Designing a nanobody against a Sphingomonadales 2Fe-2S protein

The chemical problem at this site is to cover charged and greasy surface with one small binder. The target, a 2Fe-2S iron-sulfur cluster binding domain-containing protein from Sphingomonadales, presents a helical stretch rich in carboxylates, which are costly to bury without partners. Beside them lie nonpolar side chains and loops with exposed backbone.

Target sequence: MTLVTVRRRDGTTQSLDWTGAGSLMEALRDAGHDVAGTCGGSCSCGTCHVYVDADAVAGLVAASEDERDMLDALADVVAVTPCSRLACQLRCDGRAALAIEIAPQP

Starting nanobody (VHH): QVQLQESGGGLVQAGGSLRLSCAASGYVSSIILTGWYRQAPGKEREFVAAILSGGSTNYADSVKGRFTISRDNAKNTVYLQMNSLKPEDTAVYYCAAKLKGLRGRKYWGQGTQVTVSS

Predicted starting complex, target first:
Amino acid sequence: MTLVTVRRRDGTTQSLDWTGAGSLMEALRDAGHDVAGTCGGSCSCGTCHVYVDADAVAGLVAASEDERDMLDALADVVAVTPCSRLACQLRCDGRAALAIEIAPQP
Amino acid sequence: QVQLQESGGGLVQAGGSLRLSCAASGYVSSIILTGWYRQAPGKEREFVAAILSGGSTNYADSVKGRFTISRDNAKNTVYLQMNSLKPEDTAVYYCAAKLKGLRGRKYWGQGTQVTVSS
């Protein structure tokens, strides 16, 4: 179980308990955050784009080629940083906590 | 490689409409983003609108509510419907695509002129 601290697009912060079922995108959506996930996690829509806290980003599973390609494409429409990930590509990995910020809609 | 061909530009009075087309050929299945960009004389090329392979759309603030990007997958063509045109929209409009596996690179069309008279 991971305690996720979420900075929303409106600047407010909320926490959720991520229990390991499904991806981070599904956990965020189920908790009522604005991540539509319209592509079903196929890396084709970019609606689940988040910024991961810089201290945690290196420890995450490496982004696949498809995720990196989509992030490169998103860079034309929203800010993409080395901390950018697609929440649909992240699984709970047993860490105690994770801080993220939901990116602007693409 | 992909080739992009724009069409539909022209001269129109302010308040009018135009529809631009961007027909893609070649390795079109690899396209993950198709976008419209514009460049007015003496200015830098700027983002106008984009559609992602998953169907998500994004617009520059200056065109939101007036322009609509759409895609016809059967024709491999992306459209930009431009309504309520203003003289400030006068520019060369370029279509560009980003492809899977070719990060950092855009394939550009040759551009189509849009002129909005007052």

Numbering runs sequentially along each chain, without an antibody numbering scheme. All structures and binding effects here are computed predictions, and none has been measured.

At the start, the binder's CDR3 loop faces the acidic stretch, where its Lys98, Arg103 and Lys106 form salt bridges. Its CDR2 hydrogen-bonds to the target backbone at Ser44, Cys45 and Pro106, while CDR1 and the framework meet target Asp69, Ala73, Asp76 and Val77. Every replacement is in the binder, and each candidate is built on and compared with the best design so far.

1. With arginine 103 to asparagine, the binder's predicted hold on the target loosens. In CDR3, the arginine lies along target Arg68, Asp69 and Asp72 and forms salt bridges to Glu65 and Asp69. Asparagine only grazes Asp72, and binder Lys98 and Gly104 lose bonds to that same aspartate. The short amide probably leaves the loop less well seated, and it is dropped.

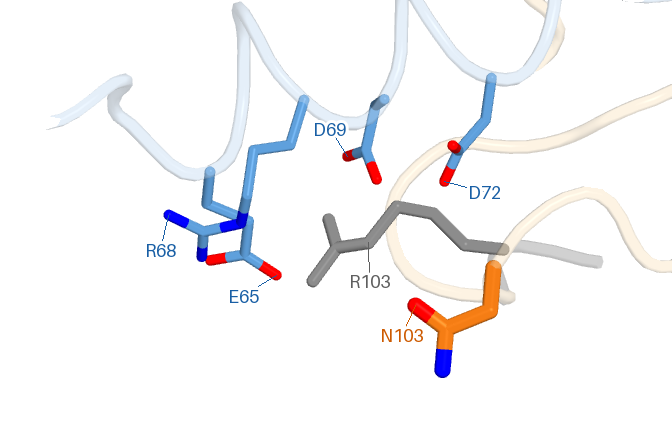
Arginine 103 to asparagine near target Glu65, Arg68, Asp69 and Asp72, with the old side chain gray, the new one orange and target residues blue. These views use one predicted model apiece and draw its polar contacts as dashes; the text goes by what most predictions agree on, which may be fewer bonds.

2. Were the binder to take on glycine 101 to arginine, the expected result would be better binding. The CDR3 glycine offers only a backbone hydrogen bond to target Asp69. Arginine keeps it, rests against Glu65 and adds salt bridges to Asp66 and Asp69. A positive side chain plausibly suits this cluster of carboxylates, and the candidate becomes the best design so far.

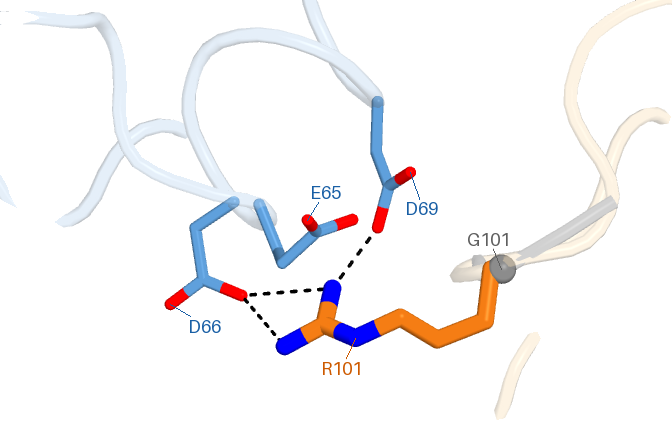
Glycine 101 to arginine beside target Glu65, Asp66 and Asp69.

3. With leucine 33 to glycine and glycine 54 to serine applied, predicted binding is greatly reduced. Leu33 in CDR1 normally covers target Ala73, and Gly54 in CDR2 makes a backbone-to-backbone hydrogen bond with target Ser44. The candidate has no reliable docked arrangement and is discarded. Stripping away a nonpolar contact could hurt, but the two effects cannot be separated.

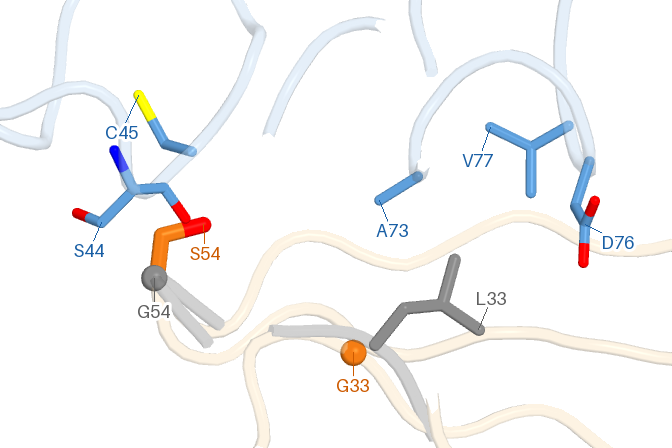
Glycine 54 to serine and leucine 33 to glycine, overlaid on the earlier pose near target Ser44, Cys45, Ala73, Asp76 and Val77.

4. Compared with the best design so far, the binder carrying isoleucine 32 to tryptophan, threonine 57 to glutamate and glycine 104 to leucine shows a large loss of predicted affinity. Beforehand, Ile32 sits against target Asp69 and Ala73, Thr57 brushes Pro106, and the Gly104 backbone bonds to Asp72. Afterward the model cannot place the binder with confidence. Crowding against the helix is one possible cause, and none of the three is kept.

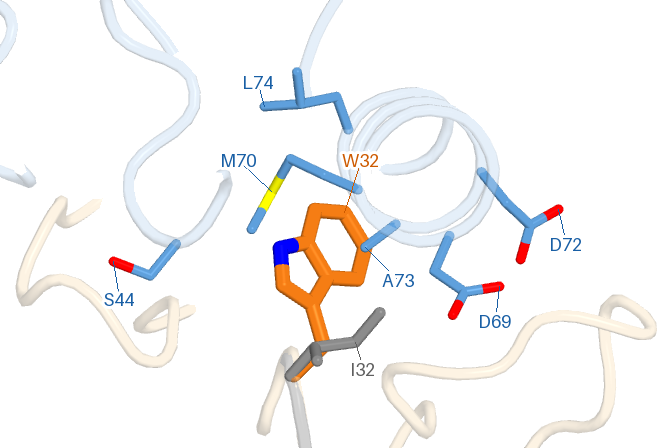
Isoleucine 32 to tryptophan, overlaid on the earlier pose near target Asp69, Met70, Ala73 and Leu74.

5. For serine 53 to isoleucine, lysine 100 to isoleucine and arginine 101 to glycine, the computed verdict is a large loss of binding. The set removes Ser53's hydroxyl, which bonds to the target Ser44 backbone, and two positive charges near target Asp69. No dependable pose emerges, so it is rejected. The starting design docks with Gly101, which suggests that this reversion is not the whole cause.

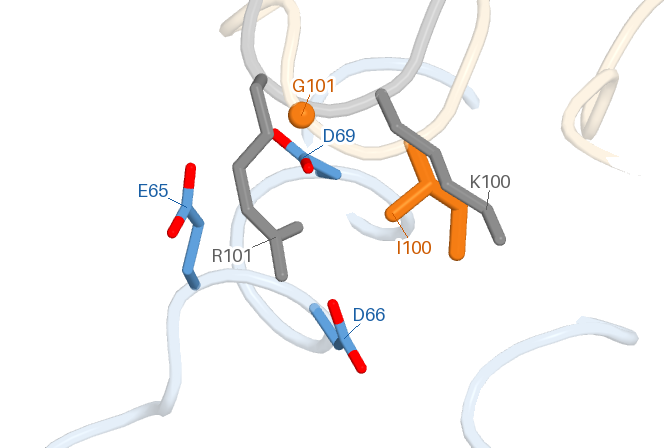
Arginine 101 to glycine and lysine 100 to isoleucine near target Glu65, Asp66 and Asp69.

6. With glycine 104 to valine, this binder is predicted to grip the target worse. The backbone hydrogen bond to target Asp72 survives, but binder Lys98 loses its close fit against Asp72 and Ala73, as does binder Arg103 against Asp69. A branched side chain may distort this part of CDR3, so glycine stays.

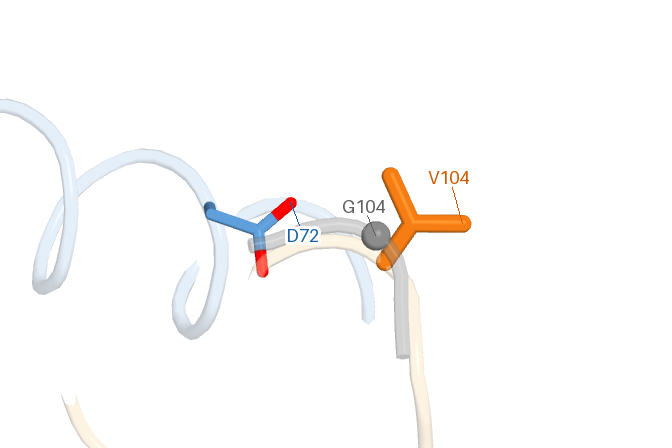
Glycine 104 to valine beside target Asp72.

7. With serine 53 to glutamine and arginine 101 to leucine, the modelled hold weakens. Glutamine leans on target Ser44 but lacks serine's hydrogen bond. Leucine retains the backbone bond to target Asp69 while giving up the salt bridges to Asp66 and Asp69. Either loss could matter, and neither replacement is retained.

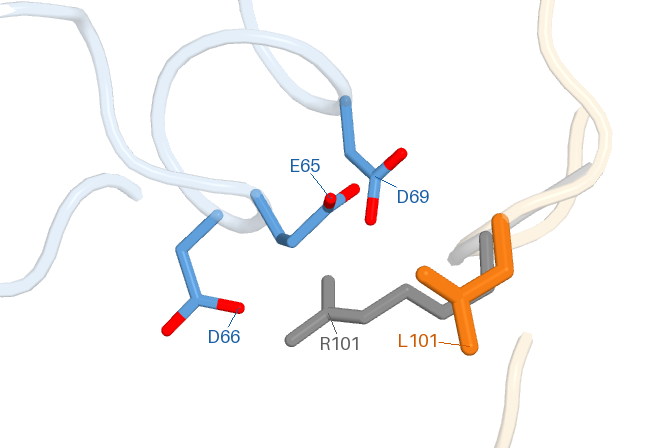
Arginine 101 to leucine beside target Glu65, Asp66 and Asp69.

8. Were the binder to adopt serine 53 to tyrosine and arginine 101 to asparagine, predicted binding would fall sharply. A bulky ring takes the place of the small hydroxyl at target Ser44, and a neutral amide replaces the charge facing Asp66 and Asp69. The resulting pose is too uncertain to show which matters more, and the pair is dropped.

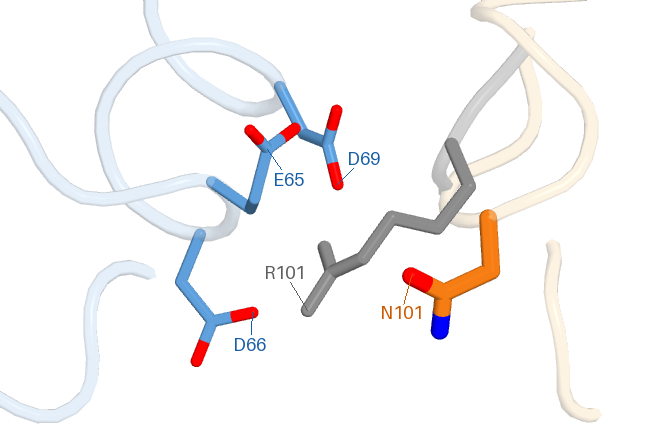
Arginine 101 to asparagine, overlaid on the earlier pose near target Glu65, Asp66 and Asp69.

9. With serine 56 to tyrosine, arginine 101 to glutamine and arginine 103 to tyrosine applied, binding is expected to be much reduced. Ser56 had bonded to the target Cys45 backbone, and both arginines had paired with carboxylates on the helix. No credible complex is found, and the candidate is set aside. Removing two positive charges from an acidic site is a reasonable suspect, though the ring in CDR2 may contribute.

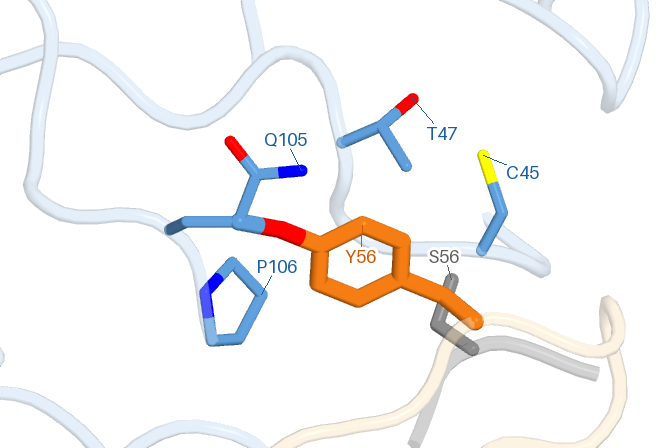
Serine 56 to tyrosine near target Cys45, Thr47, Gln105 and Pro106.

10. Relative to the best design so far, the binder carrying lysine 98 to asparagine and arginine 101 to tyrosine shows a steep drop in predicted affinity. Lys98 bridges target Asp72 and Asp76 and bonds to the Asp72 backbone, whereas asparagine merely touches Ala73. Tyrosine keeps the Glu65 contact and the backbone bond to Asp69, but cannot form salt bridges. Binder Arg103 also releases Asp69, and Ser56 releases target Cys45. The pair probably leaves too much negative charge unmatched and is discarded.

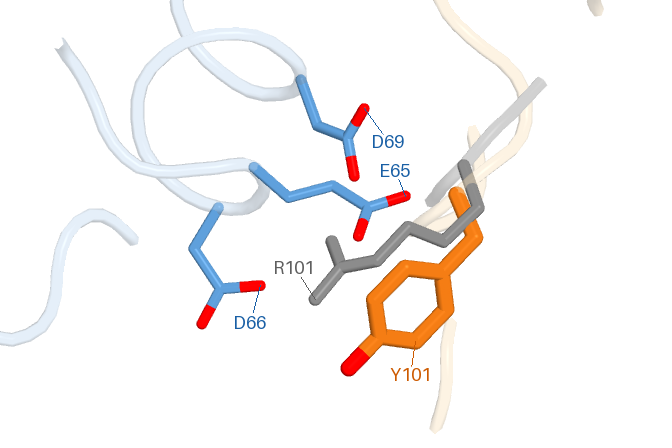
Arginine 101 to tyrosine beside target Glu65, Asp66 and Asp69.

11. The prediction for leucine 52 to tyrosine, asparagine 58 to arginine and lysine 106 to phenylalanine is a large loss of binding. Leu52 lightly touches a region that includes target Cys45, Met70 and Leu74. Asn58 meets target Val77 and Pro106, and Lys106 pairs with target Asp76. That salt bridge becomes impossible, but without a trustworthy pose no single replacement can be blamed. All three are dropped.

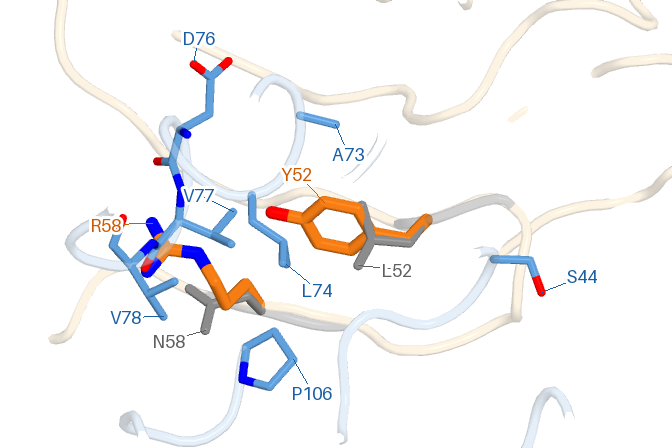
Leucine 52 to tyrosine and asparagine 58 to arginine, overlaid on the earlier pose near target Ser44, Leu74, Val77 and Pro106.

12. With lysine 100 to asparagine, the binder is expected to grip worse. This CDR3 lysine only skims target Asp69, and asparagine actually sits closer against it, so the contacts do not explain the result. Lysine's charge may help through longer-range attraction to the acidic surface. The best design so far stands.

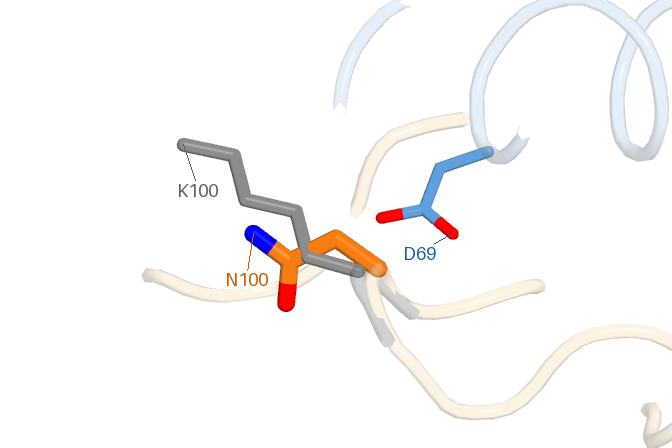
Lysine 100 to asparagine beside target Asp69.

13. With asparagine 58 to tryptophan and lysine 100 to asparagine, the predicted hold tightens. Position 58 in CDR2 gives up a hydrogen bond to the target Pro106 backbone, but its ring spreads over target Leu74, Val77, Pro104, Gln105 and Pro106. Asn100 again rests on target Asp69, and binder Ile32 gains contact with Met70. Since Asn100 alone is unfavorable, the gain points to tryptophan, probably through covering this largely nonpolar patch. Both replacements are carried forward.

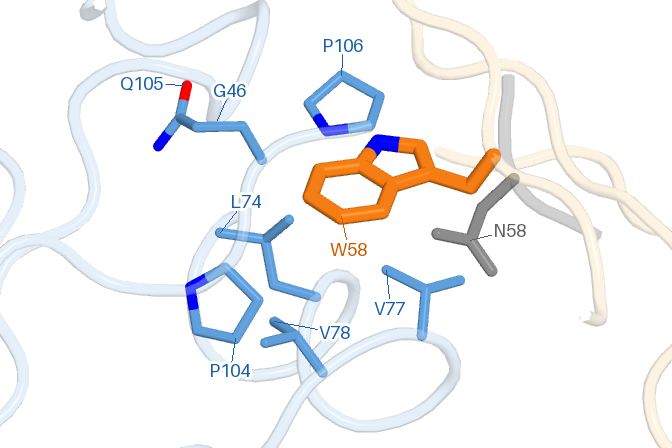
Asparagine 58 to tryptophan among target Leu74, Val77, Val78, Pro104, Gln105 and Pro106.

14. Should the binder take on lysine 106 to asparagine, the computed result is weaker binding. The salt bridge from this end of CDR3 to target Asp76 gives way to a faint contact. Binder Lys98 settles against Asp76 but loses its salt bridge and hydrogen bond with Asp72. The two lysines appear to work best sharing these aspartates, so Lys106 stays.

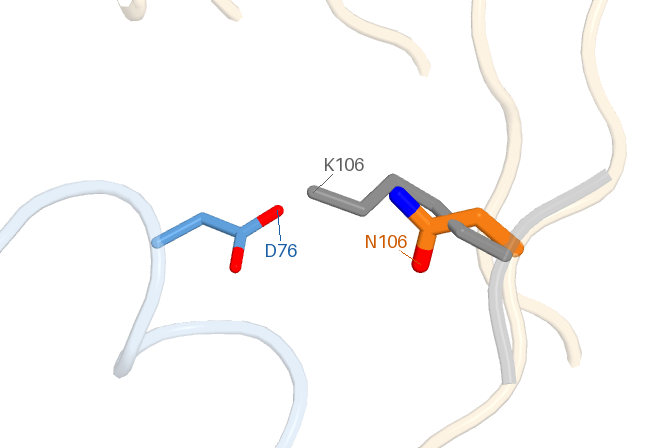
Lysine 106 to asparagine beside target Asp76.

15. With glycine 54 to tryptophan, asparagine 100 to lysine and leucine 102 to arginine applied, predicted binding is enhanced. Trp54 trades the backbone bond to target Ser44 for broad contact with Cys45, Gly46, Thr47 and Leu74. Binder Ser53 and Ser56 lose their hydrogen bonds, and Trp58 leaves Leu74. Lys100 brushes target Asp69 and Met70, and Arg102 just reaches Asp72, where leucine had no consistent contact. Both the newly covered surface and the added positive charge may help. The trio is carried forward.

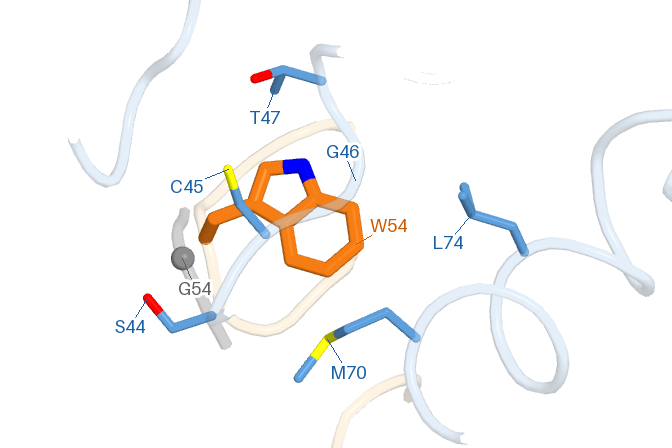
Glycine 54 to tryptophan among target Ser44, Cys45, Gly46, Thr47, Met70 and Leu74.

16. Against the best design so far, the binder carrying threonine 57 to isoleucine and arginine 103 to isoleucine shows essentially no change in predicted affinity. Position 57 still skims target Pro106. Ile103 gives up the salt bridges to target Glu65 and Asp69 but stays against Arg68 and Asp72, while binder Arg101 picks up a bridge to Glu65. That compensation, with less repulsion from Arg68, may offset the loss. The pair is not adopted.

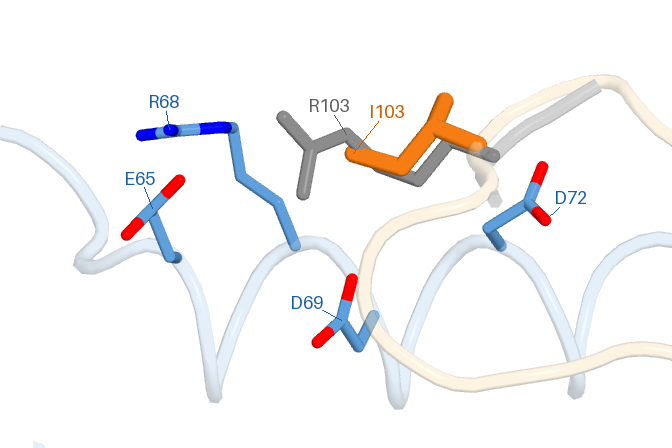
Arginine 103 to isoleucine near target Glu65, Arg68, Asp69 and Asp72.

17. The computed verdict on arginine 101 to lysine is no real change in binding. Lysine keeps the backbone bond to target Asp69, yet shows neither the salt bridges to Asp66 and Asp69 nor the contact with Glu65. This suggests that positive charge near the acidic cluster matters more than an exact pairing. Arginine remains in place.

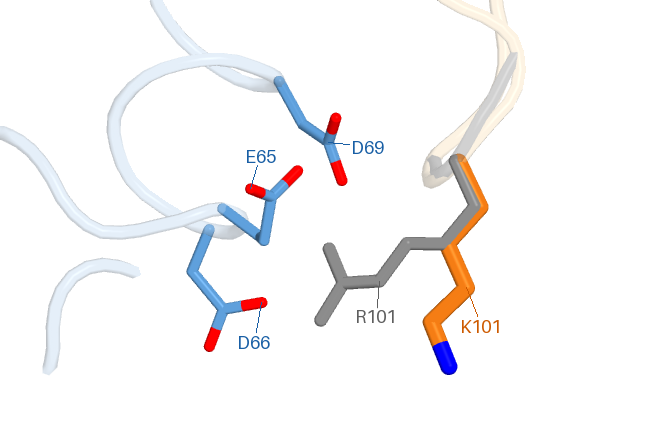
Arginine 101 to lysine beside target Glu65, Asp66 and Asp69.

18. With threonine 57 to alanine, the modelled grip is worse. Both residues only graze target Pro106, but binder Trp54 now loses contact with target Cys45, Gly46 and Thr47. A branched side chain at 57 may help shape CDR2, which would also fit the tolerance of isoleucine in candidate 16. Threonine stays.

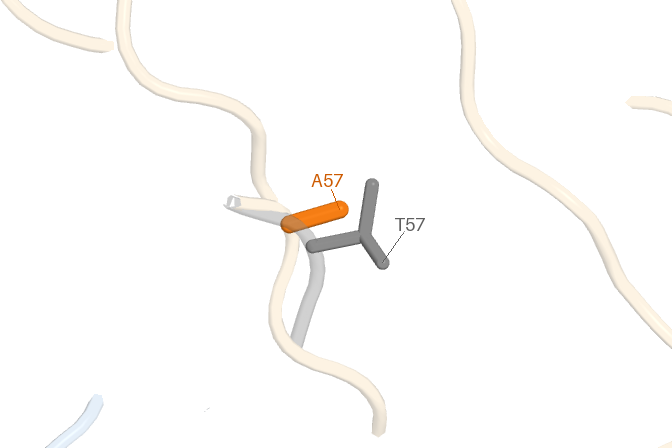
Threonine 57 to alanine, with no target residue close enough to be drawn.

19. With tryptophan 58 to isoleucine and arginine 101 to valine, the predicted hold loosens greatly. Isoleucine keeps target Val77 and Pro106 but misses Val78 and Gln105, and valine makes no lasting contact with the target. Binder Ile32, Leu33 and Lys98 also shed contacts along the helix. Weakening two separate parts of the interface probably unsettles the whole, and the pair is rejected.

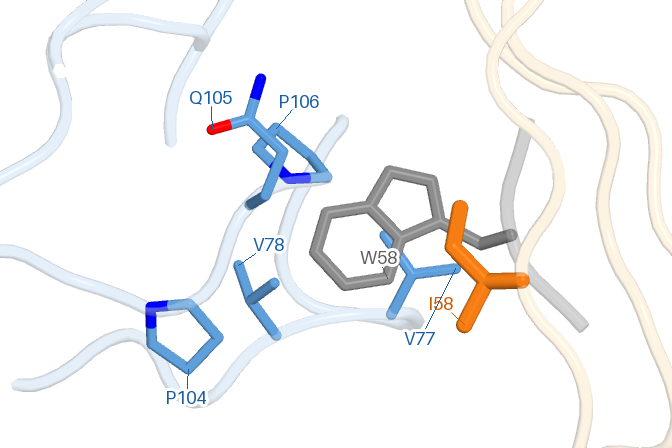
Tryptophan 58 to isoleucine near target Val77, Val78, Pro104, Gln105 and Pro106.

The best design overall is candidate 15, which has a confidently modelled interface and is predicted to bind far better than the start. It differs from the start by Trp54, Trp58, Arg101 and Arg102, with position 100 back to lysine.

Final sequence: QVQLQESGGGLVQAGGSLRLSCAASGYVSSIILTGWYRQAPGKEREFVAAILSWGSTWYADSVKGRFTISRDNAKNTVYLQMNSLKPEDTAVYYCAAKLKRRRGRKYWGQGTQVTVSS

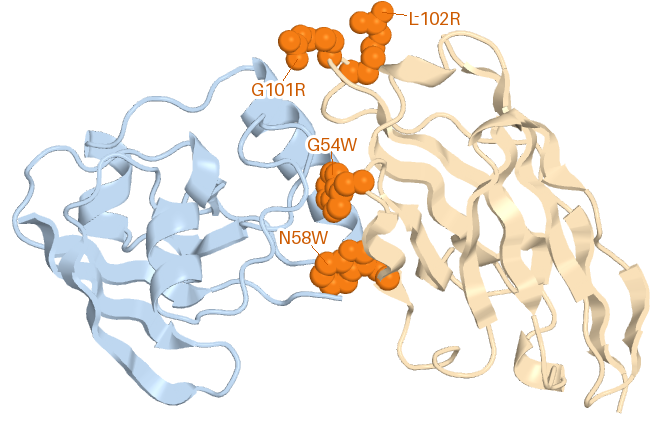
The final complex, with the target pale blue, the binder pale orange and side chains that differ from the start as orange spheres.

Along this target's acidic helical stretch, the predictions favor a positively charged CDR3. Binder Lys98 and Lys106 serve target Asp72 and Asp76, and arginine or lysine at 101 faces Glu65, Asp66 and Asp69. Lysine is preferred to asparagine at 100, while Arg102's own contribution is unresolved. Binder Arg103 lies along the helix, although isoleucine there is tolerated in a later design that also carries Ile57.

Beside the acidic stretch, the predictions favor large aromatic side chains in CDR2. Trp58 covers target Val77, Val78, Gln105 and Pro106. Trp54 covers target Cys45 to Thr47 and Leu74, though it is only tested with other replacements. Binder Ile32 and Leu33 supply nonpolar contact around target Ala73, and framework Tyr37 and Phe47 meet Asp76 and Val77, respectively.

The predictions argue against asparagine at binder position 100, 103 or 106, valine in place of Gly104, and alanine in place of Thr57. Every candidate that swaps Arg101 for a neutral residue also fares worse, though always with other replacements present. The favored binder keeps positive charge over the carboxylates, puts broad rings on the neighboring uncharged surface and preserves the residues that appear to hold its loops in shape.